# Antibody substitutions at a mixed hydrophobic and charged site on very short patch repair endonuclease

This site on very short patch repair endonuclease posed a problem of mixed chemistry. Aromatic and aliphatic side chains lay among acidic, basic and amide groups, so an antibody had to cover nonpolar surface without stranding polar atoms away from water.

Target sequence: MRSCRSELMSRVRSKDTKIEIAVRKLAHRLGYRFRTNVAKLPGKPDVVFPRFNTALFVHGCFWHGHSCEKGRLPKTNASFWAEKIETTKIRDRRNARELEDLGWRVFELWECQLKDEAQTIDFLKTILRR

Starting antibody Fv: VH: QVQLQESGPGLVKPSETLSLTCTVSGFSVGFSFLHWVRQAPGKGLEWLGVIYVNTYQNYNTPFTSRLTISVDTSKNQFSLKLSSVTAADTAVYYCARQEDLALAHWGQGTLVTVSS VL: EIVLTQSPDFQSVTPKEKVTITCRASQSVENDLHWYQQKPDQSPKLLIKHTSTLLSGIPSRFSGSGSGTDFTLTINSLEAEDAATYYCQQSDSDLYTFGQGTKLEIK

Predicted complex (target, then binder):
């Protein structure tokens, strides 16, 4: 049996995969050409739009420490989770900086934002202009 | 119902900073592209800039050195600061909410006069 | 910067006539062209988005057409309440721009 920490991590990863797929399906439906998992780019952005020189990260609110309700730390083992999430935030900022230094536009789309499909479409159309 | 309302001083002295707040209801400032647009007396509409909190912002080219747009999610407000103003900055200032790339919802506008 | 040039700047028109306002973009904006109506001392009001899509509550006498660089707002059978200034605006670029405006007056 998995430990409580292992089970929580498994559920977080599964949810993050679902939101990544949802964004990719929207981008495809809108007619945007994109690549996924481009290993040469810092942080391996979830979606890359080469025509727009744009890298998009799709973040789970818990794991990446969003300020919304879903980003709140569990009461149990709070210092452990605070450290893991802070490490993730530091890595996220470094990856974004490195991409920007290479000339990429970098955007983040958060799990809590994806519940509204019309707003998510508006977001994609807005960032994917010349 | 989506509503936006601008507030701030109606008179600002030259060289000072123009500061305005847009208070919104019926939507969250954290999940919208939010714009400022101005209109000098008797003139057309001039786009100033846009913000999507913590993710995206862009300012019209003449304003990149003087303009700051910010969001306060706890108050459901967003703000404009325009530094080093002159009489040319006298205008009605509008806040607006984007929907499907268009400016679908507008505040009532507030006149700011730059005068000694 | 994408410059939008409207024609005419001003038009005095008789009720029930057809009115045509044009907007020409300095480069293609595809269909990302929107029209706004502004009555005196009022905020602009979005009439038409993406060239031809009427917003809810806008009378069917308003229509939009065009693509690329040439766009038209048409008011079929003008009414007195249509006296206003009309603006086109593009969202194809991350720098939004407005046309200079077309003022319609009722004769």
């Amino acid at each position: 049996m998995r430990s409580c920490r292992s089970e929580l991590m498994s559920r977080v990863r599964s949810k993050d995969t679902k939101i990544e797929i949802a964004v990719r399906k929207l981008a495809h439906r809108l007619g945007y050409r994109f690549r996924t998992n481009v290993a040469k780019l810092p942080g391996k952005p979830d979606v890359v739009f080469p025509r727009f020189n744009t890298a998009l990260f799709v973040h789970g609110c818990f794991w990446h420490g969003h300020s919304c309700e879903k980003g709140r730390l569990p009461k149990t083992n709070a210092s452990f989770w605070a450290e893991k999430i802070e490490t993730t935030k530091i890595r996220d900022r470094r990856n974004a900086r490195e991409l920007e230094d290479l000339g990429w536009r970098v955007f983040e789309l958060w799990e809590c934002q994806l519940k509204d499909e019309a707003q998510t479409i508006d977001f994609l159309k807005t960032i994917l202009r010349r | 119902q989506v509503q936006l309302q601008e507030s701030g001083p109606g008179l600002v002295k030259p060289s000072e900073t123009l500061s305005l707040t847009c208070t919104v209801s019926g939507f969250s400032v954290g999940f919208s592209f939010l714009h400022w647009v101005r209109q000098a007396p008797g003139k057309g509409l001039e786009w100033l800039g846009v913000i999507y909190v913590n993710t995206y912002q862009n300012y019209n080219t003449p304003f990149t050195s003087r303009l700051t747009i910010s969001v306060d999610t706890s108050k459901n407000q967003f703000s404009l600061k325009l530094s080093s103003v002159t009489a040319a900055d006298t205008a009605v200032y509008y806040c607006a909410r984007q929907e499907d790339l268009a400016l679908a919802h507008w505040g009532q506008g507030t006149l700011v006069t730059v005068s000694s | 910067e994408i410059v939008l040039t409207q024609s005419p700047d001003f038009q005095s028109v008789t009720p029930k006539e057809k009115v045509t306002i044009t907007c020409r973009a300095s480069q293609s904006v595809e269909n990302d062209l929107h029209w706004y109506q502004q009555k005196p001392d009022q905020s602009p009001k979005l009439l038409i988005k993406h060239t031809s899509t009427l917003l809810s509550g806008i009378p069917s006498r308003f229509s939009g057409s065009g693509s690329g660089t040439d766009f038209t707002l048409t008011i079929n059978s003008l009414e007195a309440e249509d006296a206003a200034t009309y603006y086109c605006q593009q969202s194809d670029s991350d720098l939004y721009t407005f046309g200079q405006g077309t003022k319609l007056e009722i004769k």

All structures were computed, and every outcome reflects an assessment of the modelled interface rather than a measurement. Numbering is sequential along each chain. Antibody residues are marked VH or VL, and unmarked residues belong to the target. Each round was compared with the template, the best design up to that point.

## Round 1: VH Y to V at position 56, VH Q to E at position 98, VL Q to D at position 27

In the starting design, VH Y56 lay against F107 and T126 and hydrogen-bonded to R129. VH Q98 bonded to D122 and T126, while VL Q27 grazed R130.

Predicted binding was greatly reduced. The variant could not be placed reliably, but an acid beside D122 and the loss of an aromatic ring were plausible causes.

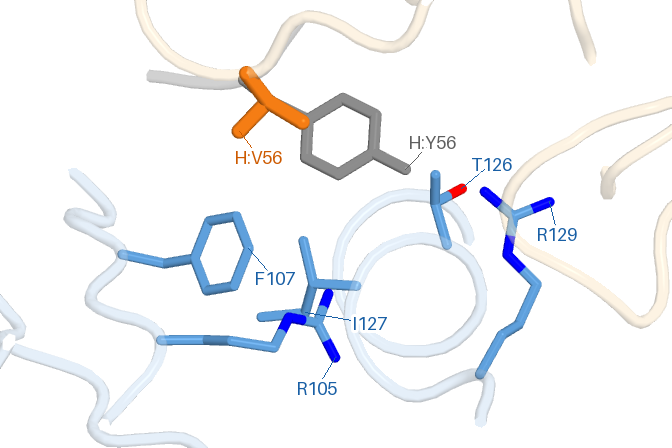
VH Y to V at position 56, overlaid on the earlier pose near F107, T126 and R129, with the old side chain gray, the new one orange and target residues blue. Only one of the repeated predictions is pictured each time, with dashes for its possible hydrogen bonds; the text goes by what most predictions agree on, which may be fewer bonds.

## Round 2: VH F to L at position 33, VH Y to W at position 52, VL D to Q at position 94

VH F33 had touched F123 and T126, VH Y52 had met Q113 and F123, and VL D94 had scarcely reached R129.

Predicted affinity rose, and this variant became the template. VH L33 contacted D122 and F123, while the larger VH W52 added L109, Q119 and T120. VL Q94 hydrogen-bonded to R105 and the backbones of I127 and R129. VH V53 and VH N54 also gained hydrogen bonds, although VH Y56 and VL S93 lost theirs to R129. Broader coverage probably helped, but no single substitution could be credited.

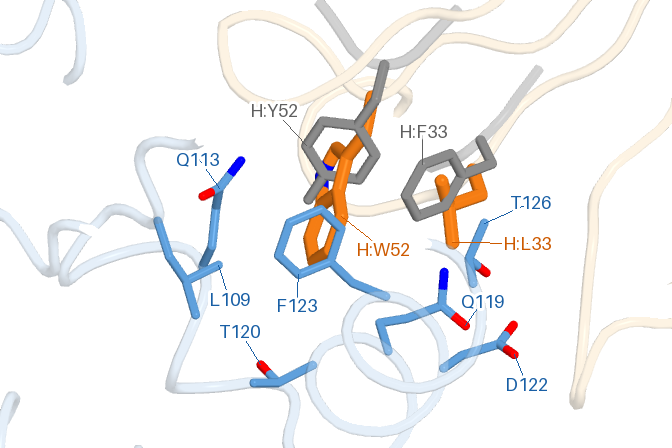
VH Y to W at position 52 and F to L at position 33, with L109, Q113, D122 and F123.

## Round 3: VH W to F at position 52, VH Q to R at position 98, VL Q to L at position 94

These substitutions replaced the broad ring over L109 and F123, the amide bonded to D122 and T126, and the amide bonded to R105.

Predicted affinity fell sharply. VH F52 no longer reached Q119 or T120, and VL L94 rested on T126 without hydrogen bonds. VH R98 formed a salt bridge with D122, but its bulk may have disturbed VH L101, which lost contact with T126.

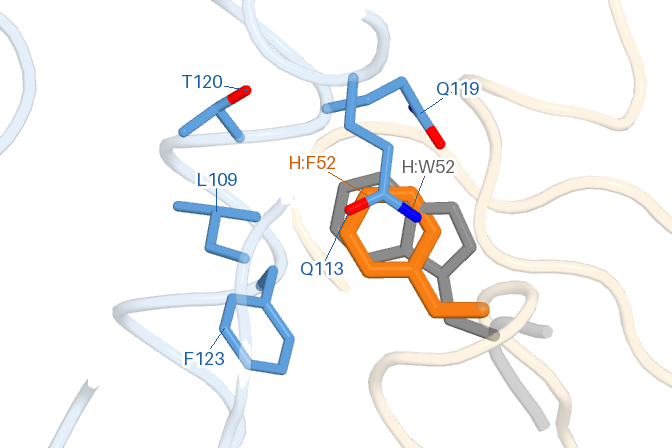
VH W to F at position 52, with L109, Q113, Q119, T120 and F123.

## Round 4: VL Q to T at position 94

VL Q94, in the third light-chain loop, had bonded to R105 and the backbones of I127 and R129.

With threonine, predicted binding was essentially unchanged, and the template was kept. VL T94 simply leaned on R129, suggesting that the glutamine's hydrogen bonds offered little net advantage.

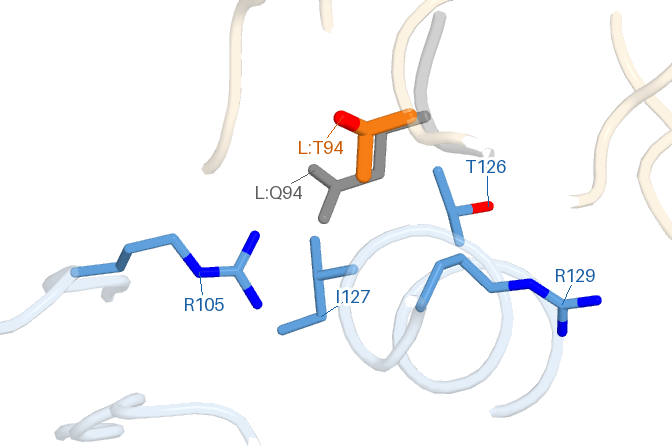
VL Q to T at position 94, with R105, I127 and R129.

## Round 5: VH N to L at position 54, VH Y to I at position 56, VL D to W at position 92

VH N54 had bonded to H66 and, through its backbone, to W110. VH Y56 had covered F107, F123, T126 and I127, and VL D92 had paired with R129.

The variant was expected to be a weaker binder. VH L54 and VL W92 made only glancing contacts, and VH I56 lost T126. Polar interactions had apparently been exchanged for nonpolar groups that found little to cover.

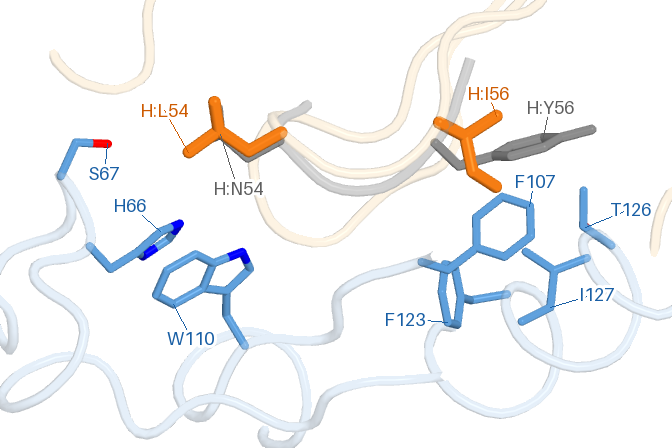
VH Y to I at position 56 and N to L at position 54, with H66, F107, W110 and F123.

## Round 6: VH W to S at position 52, VH Y to R at position 56, VL S to G at position 93

The rings of VH W52 and VH Y56 had both contacted F123 and its surroundings, whereas VL S93 had only brushed R130.

Predicted binding was reduced. Neither VH S52 nor VH R56 held a steady contact, and VL G93 skimmed R129. VH F31 picked up L109, Q119 and T120, seemingly too little to replace both rings.

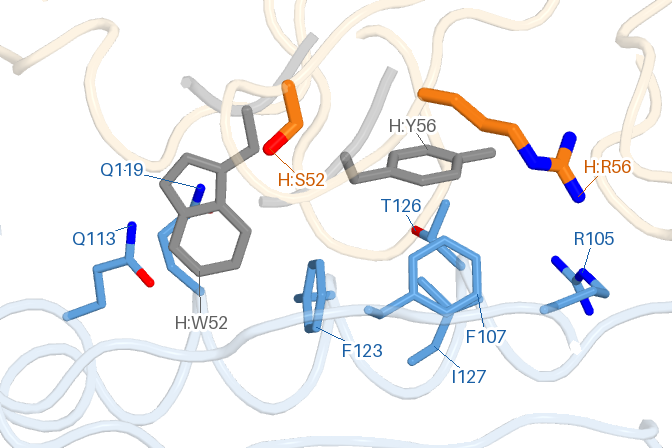
VH W to S at position 52 and Y to R at position 56, with F107, Q113 and F123.

## Round 7: VH L to P at position 33, VH R to Y at position 97

VH L33 had rested against D122 and F123, while VH R97 had marginal contact with Q119.

A large fall in predicted affinity followed. VH P33 hardly reached T126, VH Y97 found no stable partner, and VH F31 lost C112 and Q113. Proline may have distorted the first heavy-chain loop, although its effect was not isolated.

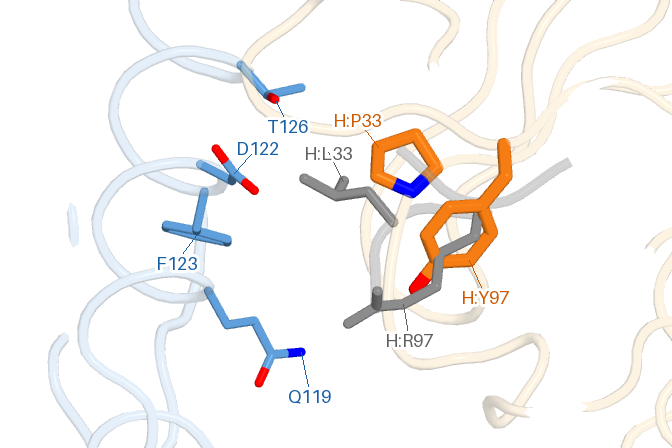
VH L to P at position 33 and R to Y at position 97, with Q119, D122, F123 and T126.

## Round 8: VH L to Y at position 33

This substitution placed a phenol ring where VH L33 had met the helix bearing D122 and F123.

The variant was expected to be a much weaker binder. No dependable pose emerged. Since phenylalanine had fitted here in the starting design, the extra hydroxyl or crowding with VH W52 may have been responsible.

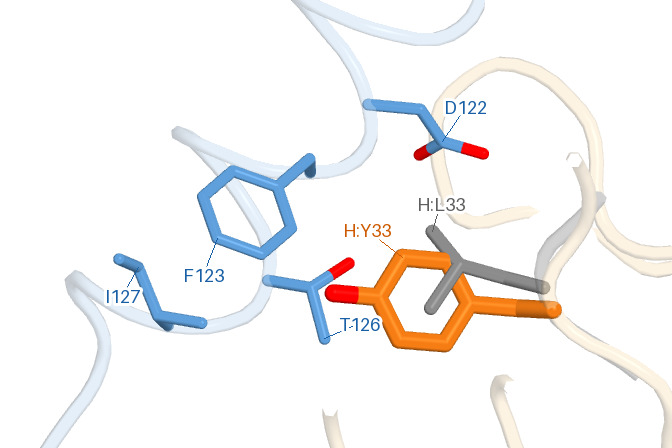
VH L to Y at position 33, with D122, F123 and T126.

## Round 9: VL D to K at position 32

VL D32, in the first light-chain loop, had formed a salt bridge with R129.

Reversing the charge reduced predicted binding. VL K32 kept only faint contact with R129, consistent with attraction giving way to repulsion.

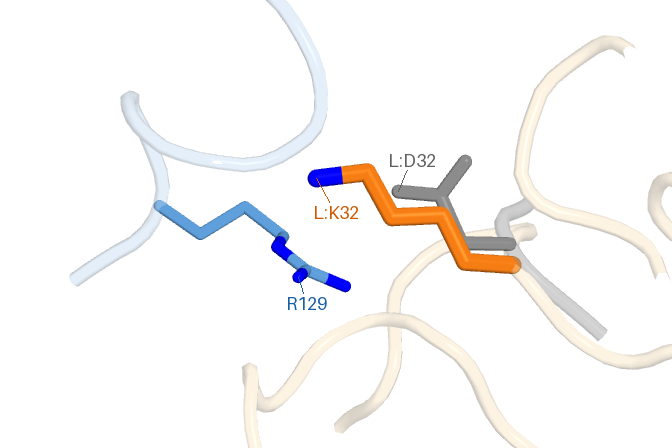
VL D to K at position 32, with R129.

## Round 10: VH N to Y at position 54

VH N54, in the second heavy-chain loop, had hydrogen-bonded to H66 and W110.

Predicted affinity stayed about level, and the substitution was not retained. VH Y54 lay against H66, W110 and Q113, so ring packing may have offset the lost bonds.

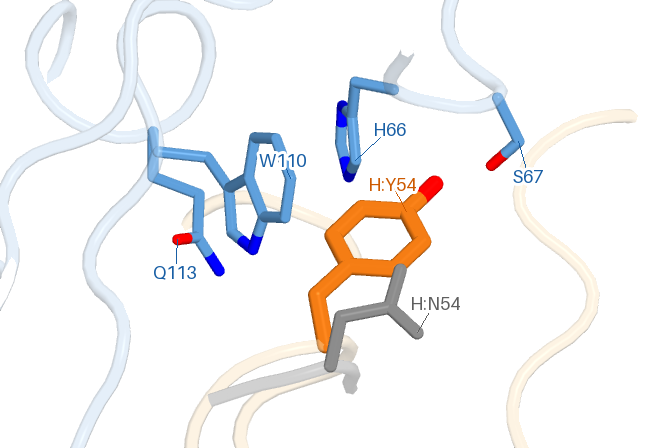
VH N to Y at position 54, with H66, W110 and Q113.

## Round 11: VH N to D at position 54

Here the amide that bonded to H66 was exchanged for a carboxylate of similar size.

Predicted binding was improved, giving a new template. VH D54 preserved the bonds to H66 and W110 and added packing against H66. The charged group was probably a better partner for the histidine.

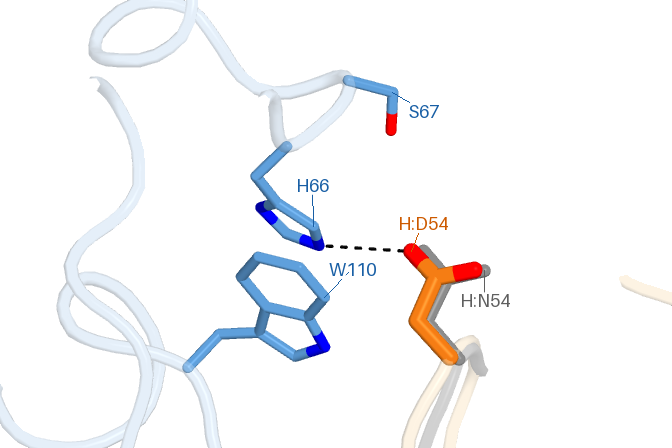
VH N to D at position 54, with H66, S67 and W110.

## Round 12: VH G to A at position 30, VH L to V at position 33, VL S to D at position 28

VH G30 had grazed Q113, VH L33 had touched D122 and F123, and the backbone of VL S28 had bonded to R130.

Predicted affinity fell. VH A30 and VL D28 kept the earlier contacts, while VH V33 lost D122 but gained a backbone bond to Q119. Valine may have been too short, though VH R97 also gained a salt bridge with D116, and the contacts did not clearly explain the decline.

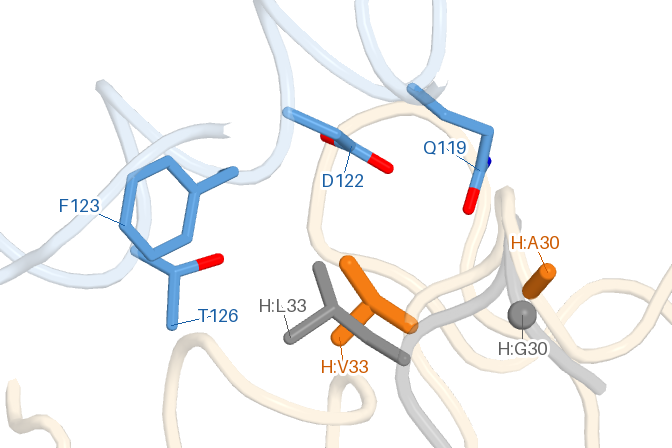
VH L to V at position 33 and G to A at position 30, with Q119, D122 and F123.

## Round 13: VH L to F at position 33, VL D to Y at position 32

Aromatic rings replaced the leucine against D122 and F123 and the aspartate paired with R129.

Together they reduced predicted binding. VH F33 added T126, but VH W52 lost L109 and VH Y56 lost F123 and T126. VL Y32 met R129 through packing and a hydrogen bond. Displaced neighbours, the missing salt bridge or both could account for the result.

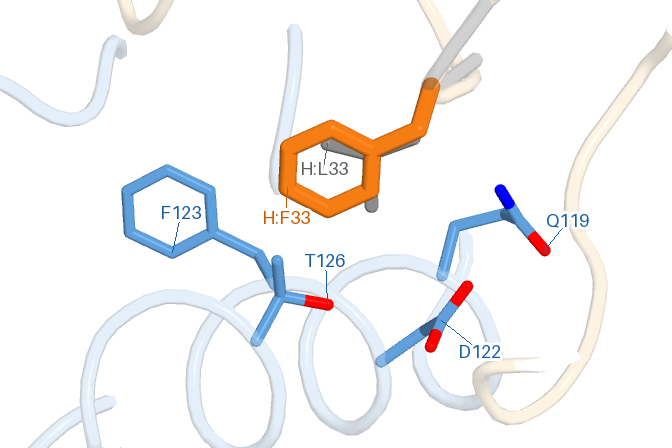
VH L to F at position 33, with D122, F123 and T126.

## Round 14: VH F to T at position 31, VH W to Y at position 52

VH F31 had covered C112 and Q113, and VH W52 had spanned L109, Q113, Q119, T120 and F123.

Predicted affinity rose, and both substitutions were kept. VH T31 retained Q113, and VH Y52 retained L109, Q113 and F123. The VH L33 backbone now bonded to Q119, VH T55 reached L109 and VH R97 paired with D116, although VL Q94 lost its bond to R129. The smaller side chains may jointly have let their neighbours settle closer.

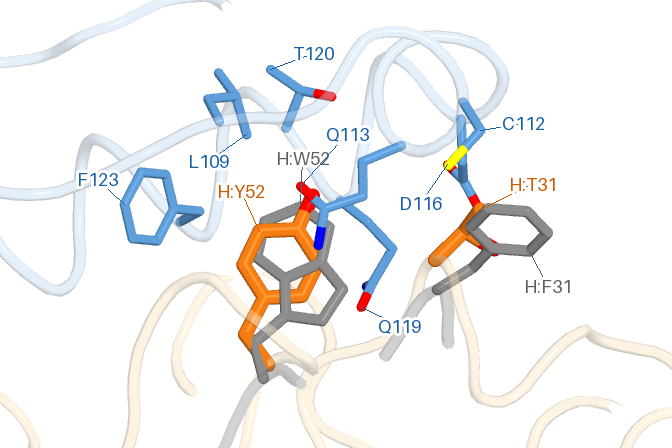
VH W to Y at position 52 and F to T at position 31, with L109, C112, Q113, Q119 and F123.

## The resulting design and the site's preferences

The round 14 variant was the best overall and was expected to be a much stronger binder than the start. It differed by VH T31, VH L33, VH D54 and VL Q94, with VH position 52 back at tyrosine.

Final sequence: VH: QVQLQESGPGLVKPSETLSLTCTVSGFSVGTSLLHWVRQAPGKGLEWLGVIYVDTYQNYNTPFTSRLTISVDTSKNQFSLKLSSVTAADTAVYYCARQEDLALAHWGQGTLVTVSS VL: EIVLTQSPDFQSVTPKEKVTITCRASQSVENDLHWYQQKPDQSPKLLIKHTSTLLSGIPSRFSGSGSGTDFTLTINSLEAEDAATYYCQQSDSQLYTFGQGTKLEIK

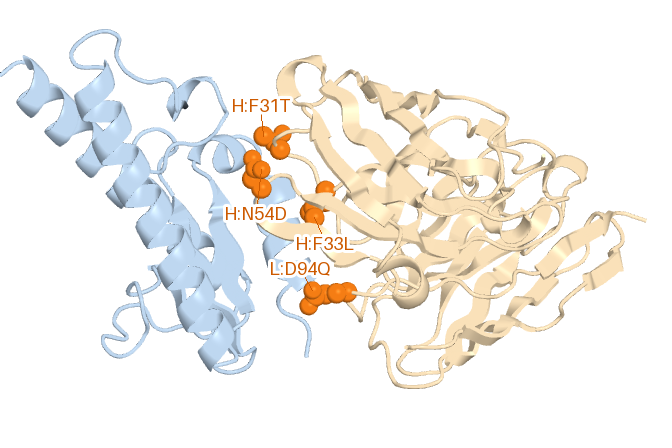
The final complex, with the target pale blue, the antibody pale orange and side chains that differ from the start as orange spheres.

The predictions favored aromatic rings at VH positions 52 and 56 over the patch formed by F107, L109, F123 and I127, with leucine at VH position 33 against the helix. Tyrosine sufficed at VH position 52 when paired with a small threonine at VH position 31.

Around that core, they favored matched polar partners: VH D54 for H66 and VL D32 for R129, each supported by a single substitution. The modelled interface also paired VH R97 with D116, VH D100 with K125, and neutral VH Q98 with D122 and T126. VL position 94 accepted glutamine or threonine.

The clearest choices to avoid were tyrosine at VH position 33 and lysine at VL position 32. Combined substitutions also argued, less directly, against other replacements for VH L33, a charge at VH position 98, and removal of the central aromatic rings.